# Fitting an antibody to a helical patch on a plant UBTD2-like domain

The surface this antibody covers is mostly helical, with charged side chains beside small alanines and a stretch of leucine and isoleucine. It belongs to a DC-UbP/UBTD2 N-terminal domain-containing protein from green plants. All structures and binding changes here come from computation, not from lab measurements.

Target sequence: MGCAGSTPAKGDGNVKKIRKPKPWKHPQPITKSQLVQMREEFWDTAPHYGGRKEIWDALRAASEADLTLAQAIVDSAGVIVQNADLTICYDERGAKYELPKYVLSEPTNIIRDS

Starting antibody Fv: VH: DVQLQESGPGLVKPSQSLSLTCSVTGYSITGGAYFNWIRQFPGNKLEWMGYIFFGVLISYNPSLKNRVSITRDTSKNQFFLKLNSVTAEDTARYYCTREKRGKAYWGQGTLVTVSA VL: DIVMTQSQKFMSTSVGDRVSITCKASQNIINKLAWYQQKPGQSPKLLIYSASNRFTGVPDRFTGSGSGTDFTLTINNMKSEDLADYFCQQDFSSPTTFGAGTKLELK

In silico complex, binder last:
Amino acid sequence: MGCAGSTPAKGDGNVKKIRKPKPWKHPQPITKSQLVQMREEFWDTAPHYGGRKEIWDALRAASEADLTLAQAIVDSAGVIVQNADLTICYDERGAKYELPKYVLSEPTNIIRDS
Amino acid sequence: DVQLQESGPGLVKPSQSLSLTCSVTGYSITGGAYFNWIRQFPGNKLEWMGYIFFGVLISYNPSLKNRVSITRDTSKNQFFLKLNSVTAEDTARYYCTREKRGKAYWGQGTLVTVSA
Amino acid sequence: DIVMTQSQKFMSTSVGDRVSITCKASQNIINKLAWYQQKPGQSPKLLIYSASNRFTGVPDRFTGSGSGTDFTLTINNMKSEDLADYFCQQDFSSPTTFGAGTKLELK
Repeated sequence: MGCAGSTPAKGDGNVKKIRKPKPWKHPQPITKSQLVQMREEFWDTAPHYGGRKEIWDALRAASEADLTLAQAIVDSAGVIVQNADLTICYDERGAKYELPKYVLSEPTNIIRDS
Repeated sequence: DVQLQESGPGLVKPSQSLSLTCSVTGYSITGGAYFNWIRQFPGNKLEWMGYIFFGVLISYNPSLKNRVSITRDTSKNQFFLKLNSVTAEDTARYYCTREKRGKAYWGQGTLVTVSA
Repeated sequence: DIVMTQSQKFMSTSVGDRVSITCKASQNIINKLAWYQQKPGQSPKLLIYSASNRFTGVPDRFTGSGSGTDFTLTINNMKSEDLADYFCQQDFSSPTTFGAGTKLELK
């Protein structure tokens, strides 16, 4: 297992096991439809501000997968995990990938749509 | 190395569905490469139809989104194209491809004719 | 969608010539451009990726150049086996799109 967001000063300098974000509240209650729209906007715009398309797509794939598959995707793509919940990642060239919690899990105060 | 081969019926009647299989050897379809369907019309125009990435992330050409679906069978290392409600305008040679970091491998293509 | 324009649909050439095929993107695609060669009855074959990188096995007489919106595929010392259709493709923005092609013919 390689490391890249940090120098491996202690055998392994990066997080190896990912997890889902802890329960969290969005500043305002939102509907599921609003959440889906927010996620689409994020994934459509974030890659334009930096990083590599392949890494962004791998992170999107991981966000849609169950935890076991998400771990395999992250490992296979060479994503360097700084925060175990995937909110901060790097690639081997040092580019930073920041994922808001709303693309990784639902907030506890989500409003159910009809 | 990586090889892709398309298969499926060569003749489809209008209003029916076109279904194709891409069999892949030399690379896992759940690996970190994009597996695409691309078609080439009479007159040589090329159109990307969609991809599957890591066996999870699916993206379609918006011009086809209501008619196209891509699925896979990881145990057979195959992925599939289904195109619904076909017309003669869907007559084309259909290719599957594998692309990673700009490097691309294409199958030999399979001709599908839509005719009554 | 990004429109890829190959303004010359046909080009007449001779063996030994230097041939340049152009492709213009409707917006800046940086270097996310590929060139393909297609001979009758065959699938497209990747020649150049990322605007200027030759794919494995491609002779060095094929060179790609350009960035942004204007791209060129150059064939130095044209050979008879180079008579084919040539397509550009952008992979900067989804959907990926192709030029209409340029056919090289003998004079």

Antibody residues are labelled heavy or light and numbered sequentially along each chain. Each design is made from, and compared with, the best so far, called the template.

## 1. What does heavy p.Lys103Ile do in CDR-H3?

Result: Predicted binding is about the same, and the template stays.

Neither lysine nor isoleucine makes steady contact with the target, which may be why trading charge for a hydrophobic group matters little. Elsewhere, heavy Phe54 gains packing against target Ala61, with no evident benefit.

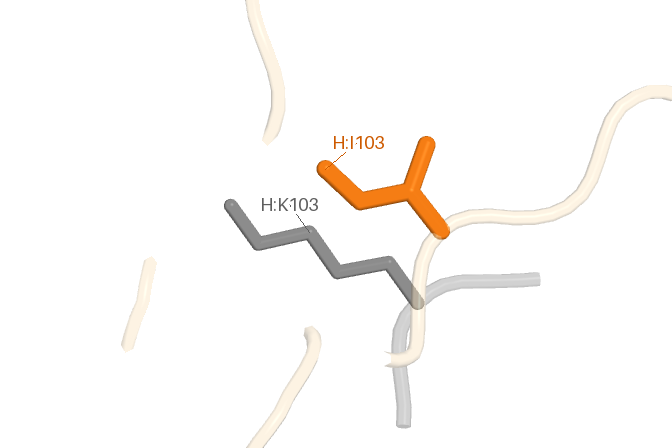
Heavy p.Lys103Ile, with the old side chain gray and the new one orange; target residues, blue in these close-ups, are too distant to appear. Each close-up shows one of several predicted models, with close polar atoms joined by dashes; some don't hold up in repeat predictions, and the text doesn't count them.

## 2. How does heavy p.Leu57Tyr fare in CDR-H2?

Result: The design is predicted to bind much more weakly and is dropped.

Heavy Leu57 rests against target Asp57, Arg60 and Ala61. With tyrosine, the antibody cannot be placed reliably. The longer, hydroxyl-tipped side chain may fit this helix face poorly.

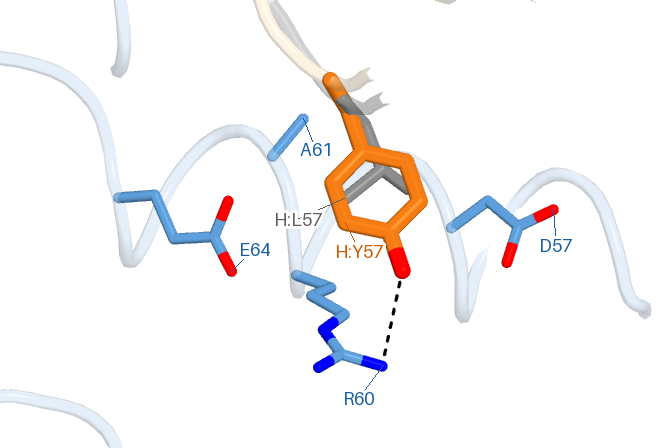
Heavy p.Leu57Tyr beside target Asp57, Arg60, Ala61 and Glu64.

## 3. What follows from heavy p.Phe54Gly in CDR-H2?

Result: This design is predicted to bind more tightly and becomes the template.

The phenylalanine packs against target Ala58, Ile73, Ser76 and Ala77, whereas glycine only grazes Leu69 and Ile73. CDR-H1, however, gains contacts: heavy Thr30 meets target Leu69, the heavy Gly32 backbone hydrogen-bonds to target Ser76, and heavy Tyr34 packs against target Glu54. Removing the ring seems to let the neighbouring loop settle in.

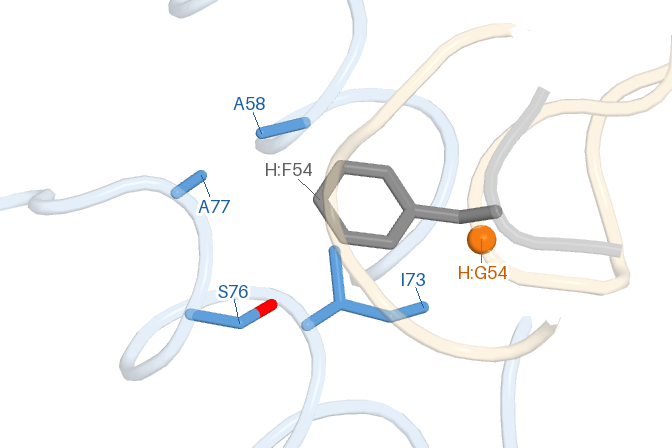
Heavy p.Phe54Gly with target Ala58, Ile73, Ser76 and Ala77.

## 4. What happens with heavy p.Gly31Asp in CDR-H1?

Result: The antibody is predicted to bind far more weakly, so the glycine stays.

Heavy Gly31 only brushes target Ser76, yet aspartate leaves the docking uncertain. That light contact does not explain the loss. The loop may need glycine's flexibility, or the charge may be unwelcome near an acid-rich surface.

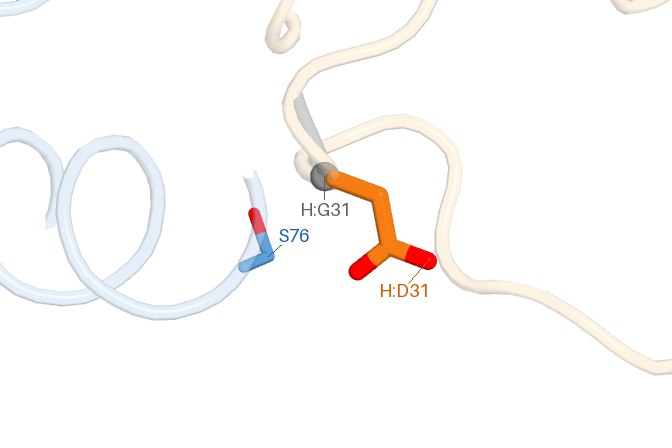
Heavy p.Gly31Asp, overlaid on the template's pose, near target Ser76.

## 5. How does CDR-H2 respond to heavy p.Phe53Tyr + p.Gly54Arg?

Result: The pair is predicted to bind much more weakly and is set aside.

In the template, heavy Phe53 lies against target Asp57, Ala58 and Ala61, with heavy Gly54 just reaching target Leu69 and Ile73. The variant has no dependable pose. Both edits bring polar groups toward largely nonpolar surface, and either could be responsible.

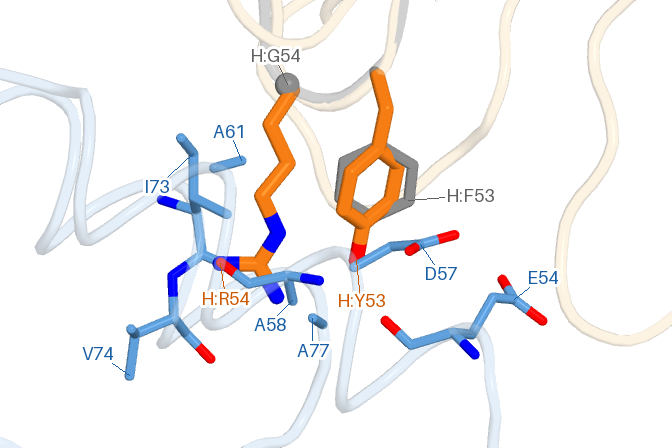
Heavy p.Phe53Tyr + p.Gly54Arg, overlaid on the template's pose, with target residues including Asp57, Ala58, Ala61 and Ile73.

## 6. What comes of heavy p.Tyr34Met + p.Phe53Met in CDR-H1 and CDR-H2?

Result: Far weaker binding is predicted, and both aromatics are retained.

Heavy Tyr34 hydrogen-bonds to target Lys53 and Asp57 and packs against Glu54 and Asp57, while heavy Phe53 covers the adjoining helix surface. With methionines, no convincing complex emerges. Methionine offers neither a flat ring nor a hydroxyl, though the two edits cannot be judged separately.

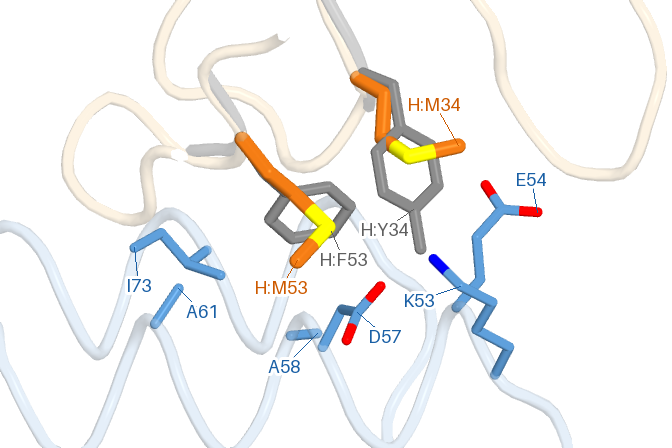
Heavy p.Tyr34Met + p.Phe53Met, overlaid on the template's pose, with target residues including Lys53, Glu54, Asp57 and Ala58.

## 7. What about heavy p.Tyr27Thr + p.Phe53Trp in the same loops?

Result: This combination is predicted to bind much more weakly and goes no further.

Heavy Tyr27 makes only glancing contact with target Ser76, while heavy Phe53 sits directly on the helix. The variant's placement is unreliable. Tryptophan could crowd target Ala58 and Ala61, or threonine could leave CDR-H1 poorly supported.

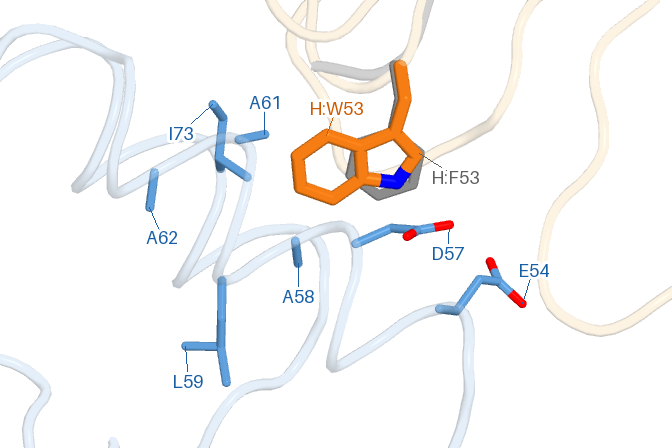
Heavy p.Phe53Trp, overlaid on the template's pose, with target residues including Asp57, Ala58, Ala61 and Ile73.

## 8. What does heavy p.Gly32Leu change in CDR-H1?

Result: It is predicted to bind far more weakly, leaving the template in place.

The heavy Gly32 backbone hydrogen-bonds to target Ser76. With leucine, the prediction finds no trustworthy docking. A backbone approaching this closely probably leaves little room for a side chain.

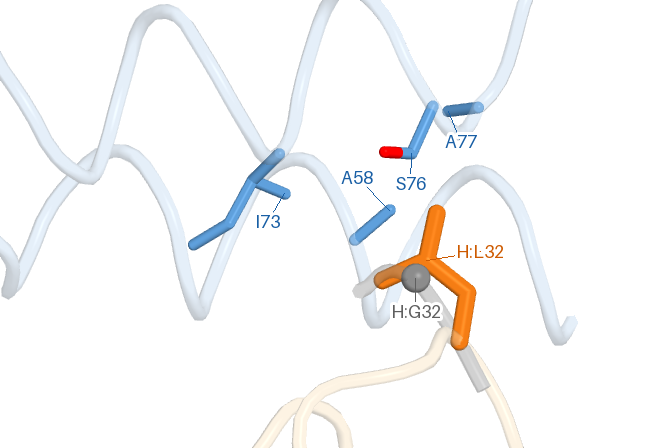
Heavy p.Gly32Leu with target Ala58, Ile73, Ser76 and Ala77.

## 9. How does heavy p.Tyr51Trp + light p.Asn31Asp perform?

Result: The antibody is predicted to bind more tightly, and both edits enter the template.

In CDR-H2, heavy Tyr51 skims target Lys53 and Asp57, and tryptophan skims only Asp57. Light position 31, in CDR-L1, has no steady target contact before or after. The contacts do not explain the gain, and neither edit can be credited alone.

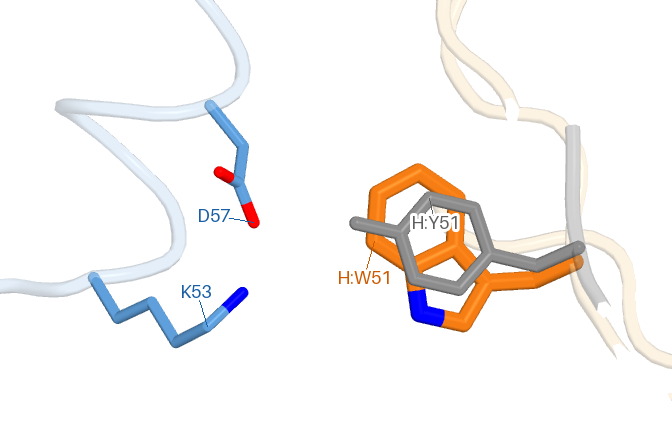
Heavy p.Tyr51Trp near target Lys53 and Asp57.

## 10. What is the effect of heavy p.Tyr27Trp + p.Gly102Asp?

Result: This pair is predicted to bind more tightly and is carried forward.

In CDR-H1, heavy Trp27 packs against target Ser76, which tyrosine only grazes. In CDR-H3, heavy Asp102 keeps glycine's faint contact with target Glu54 and also brushes Arg52. Heavy Arg101 gains a salt bridge to target Glu54, and heavy Trp51 now packs against target Asp57. The aspartate might ease repulsion between heavy Arg101 and target Arg52, but this design cannot separate the edits.

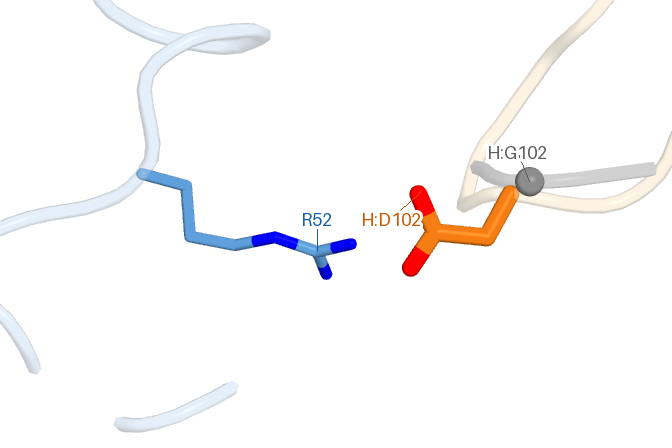
Heavy p.Gly102Asp near target Arg52.

## 11. How does CDR-H1 respond to heavy p.Gly32Lys + p.Tyr34Phe?

Result: The design is predicted to bind much more weakly and is discarded.

The template hydrogen-bonds to target Ser76 through heavy Gly32, and to target Asp57 through heavy Tyr34. The variant cannot be docked with confidence. Lysine adds bulk where leucine also fared badly, and phenylalanine lacks tyrosine's hydroxyl, so either may contribute.

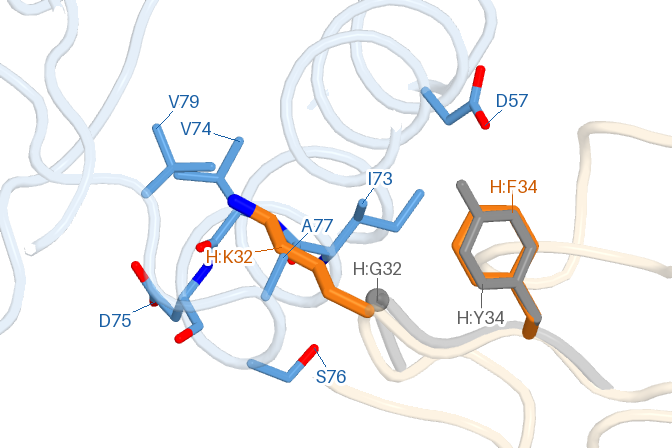
Heavy p.Gly32Lys + p.Tyr34Phe, overlaid on the template's pose, with target residues including Asp57, Ile73, Ser76 and Ala77.

## 12. What does the reversion heavy p.Trp27Tyr do?

Result: Predicted binding is essentially unchanged, and the template keeps tryptophan.

Packing against target Ser76 fades to a light touch, apparently at little cost. Since heavy Asp102 is still present, it is the likelier source of the gain in design 10.

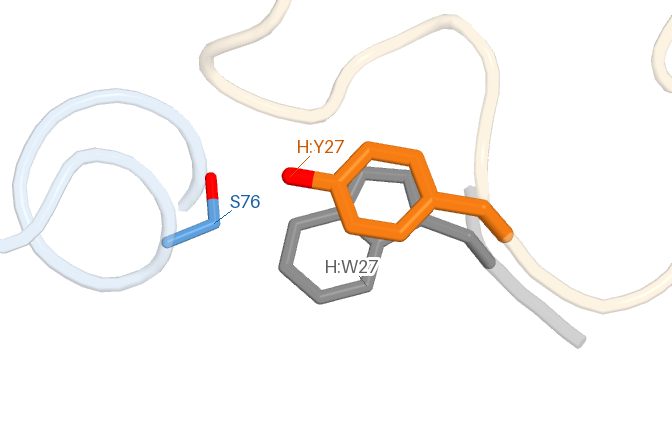
Heavy p.Trp27Tyr beside target Ser76.

## 13. What happens in CDR-H3 with heavy p.Lys100Gln + p.Arg101Gly?

Result: The variant is predicted to bind far more weakly and is not kept.

Heavy Gln100 preserves lysine's hydrogen bond to the target Ser76 backbone. Heavy Gly101 keeps a backbone hydrogen bond to target Glu54, but loses arginine's salt bridges to Glu54 and Glu92 and its hydrogen bond to the Ala77 backbone. These losses probably outweigh any relief from repulsion by target Arg52, although the glutamine also removes a charge.

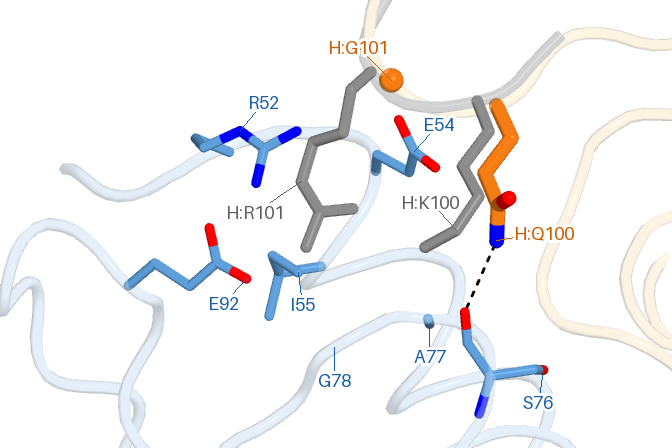
Heavy p.Lys100Gln + p.Arg101Gly with target residues including Arg52, Glu54, Ser76, Ala77 and Glu92.

## 14. How does heavy p.Leu57Phe + p.Arg101Tyr fare?

Result: Much weaker binding is predicted, so the template stands.

Heavy Phe57 covers the same target residues as leucine. Heavy Tyr101 packs against target Arg52 and Glu54 and retains the hydrogen bonds to Glu54 and Ala77, but cannot form salt bridges. Elsewhere, heavy Phe53 gains packing on target Glu54, while heavy Trp51 loses its packing on target Asp57. Alongside design 13, this suggests that the charge at heavy 101 matters, though neither design isolates it.

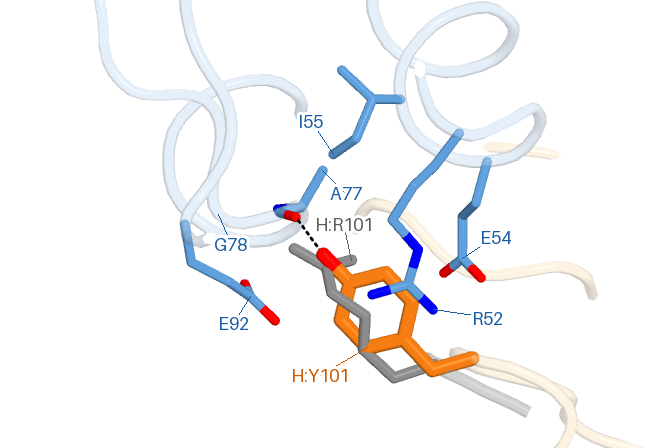
Heavy p.Arg101Tyr with target residues including Arg52, Glu54, Ala77 and Glu92.

## 15. What does heavy p.Gly54Leu do in CDR-H2?

Result: It is predicted to bind far more weakly, and glycine remains.

Glycine lightly touches target Leu69 and Ile73, while leucine leaves the antibody's position unresolved. Size alone cannot explain this, because the larger phenylalanine docks in the starting design. Leucine's branched shape may fit worse than a flat ring, with glycine leaving the most room for CDR-H1.

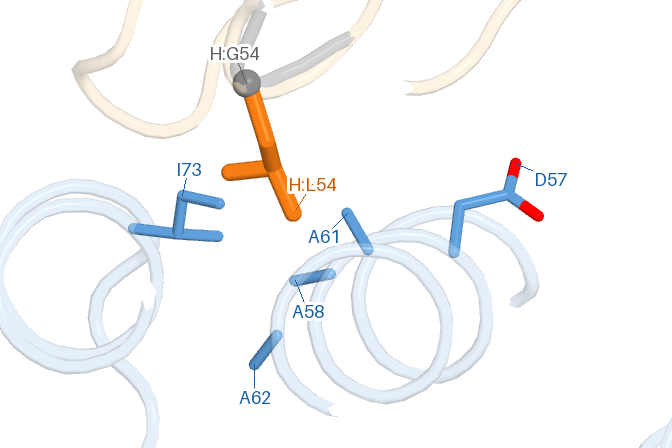
Heavy p.Gly54Leu, overlaid on the template's pose, with target residues including Ala58, Ala61 and Ile73.

## What this target wants

Design 10 is the best overall, carrying heavy p.Tyr27Trp + p.Tyr51Trp + p.Phe54Gly + p.Gly102Asp and light p.Asn31Asp. It has a confidently modelled interface and is predicted to bind much more tightly than the starting antibody.

Final sequence: VH: DVQLQESGPGLVKPSQSLSLTCSVTGWSITGGAYFNWIRQFPGNKLEWMGWIFGGVLISYNPSLKNRVSITRDTSKNQFFLKLNSVTAEDTARYYCTREKRDKAYWGQGTLVTVSA VL: DIVMTQSQKFMSTSVGDRVSITCKASQNIIDKLAWYQQKPGQSPKLLIYSASNRFTGVPDRFTGSGSGTDFTLTINNMKSEDLADYFCQQDFSSPTTFGAGTKLELK

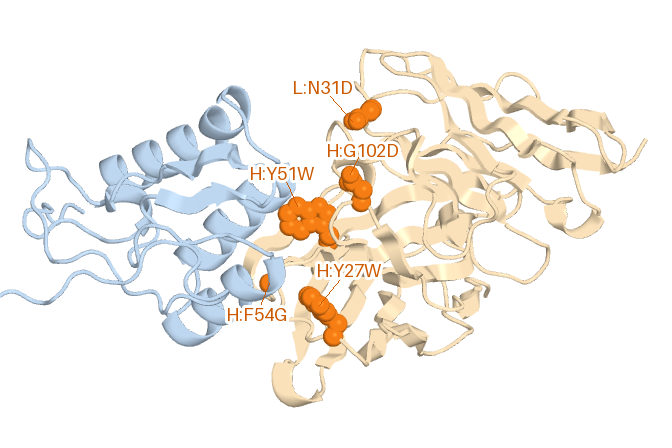
The final complex, with the target pale blue, the antibody pale orange and side chains that differ from the start as orange spheres.

The heavy chain carries the modelled interface. Around target Asp57, the predictions favor hydrogen-bonding heavy Tyr34, with heavy Phe53 and Leu57 packed along the helix. Heavy Thr30 and Val56 cover target Leu69. Heavy Trp51 also packs on target Asp57, but its benefit is untested apart from light Asp31.

In CDR-H3, they favor positively charged heavy Arg101 reaching target Glu54 and Glu92, probably helped by heavy Asp102, and a hydrogen-bond donor at heavy 100 for the target Ser76 backbone. Tyrosine and tryptophan serve about equally at heavy 27, as do lysine and isoleucine at heavy 103.

Near target Ile73 and Ser76, the predictions favor a close approach, with glycine at heavy 31, 32 and 54. They argue against adding side chains there and against tyrosine at heavy 57. On the evidence of paired edits only, they also discourage replacing heavy Tyr34, Phe53 or Arg101.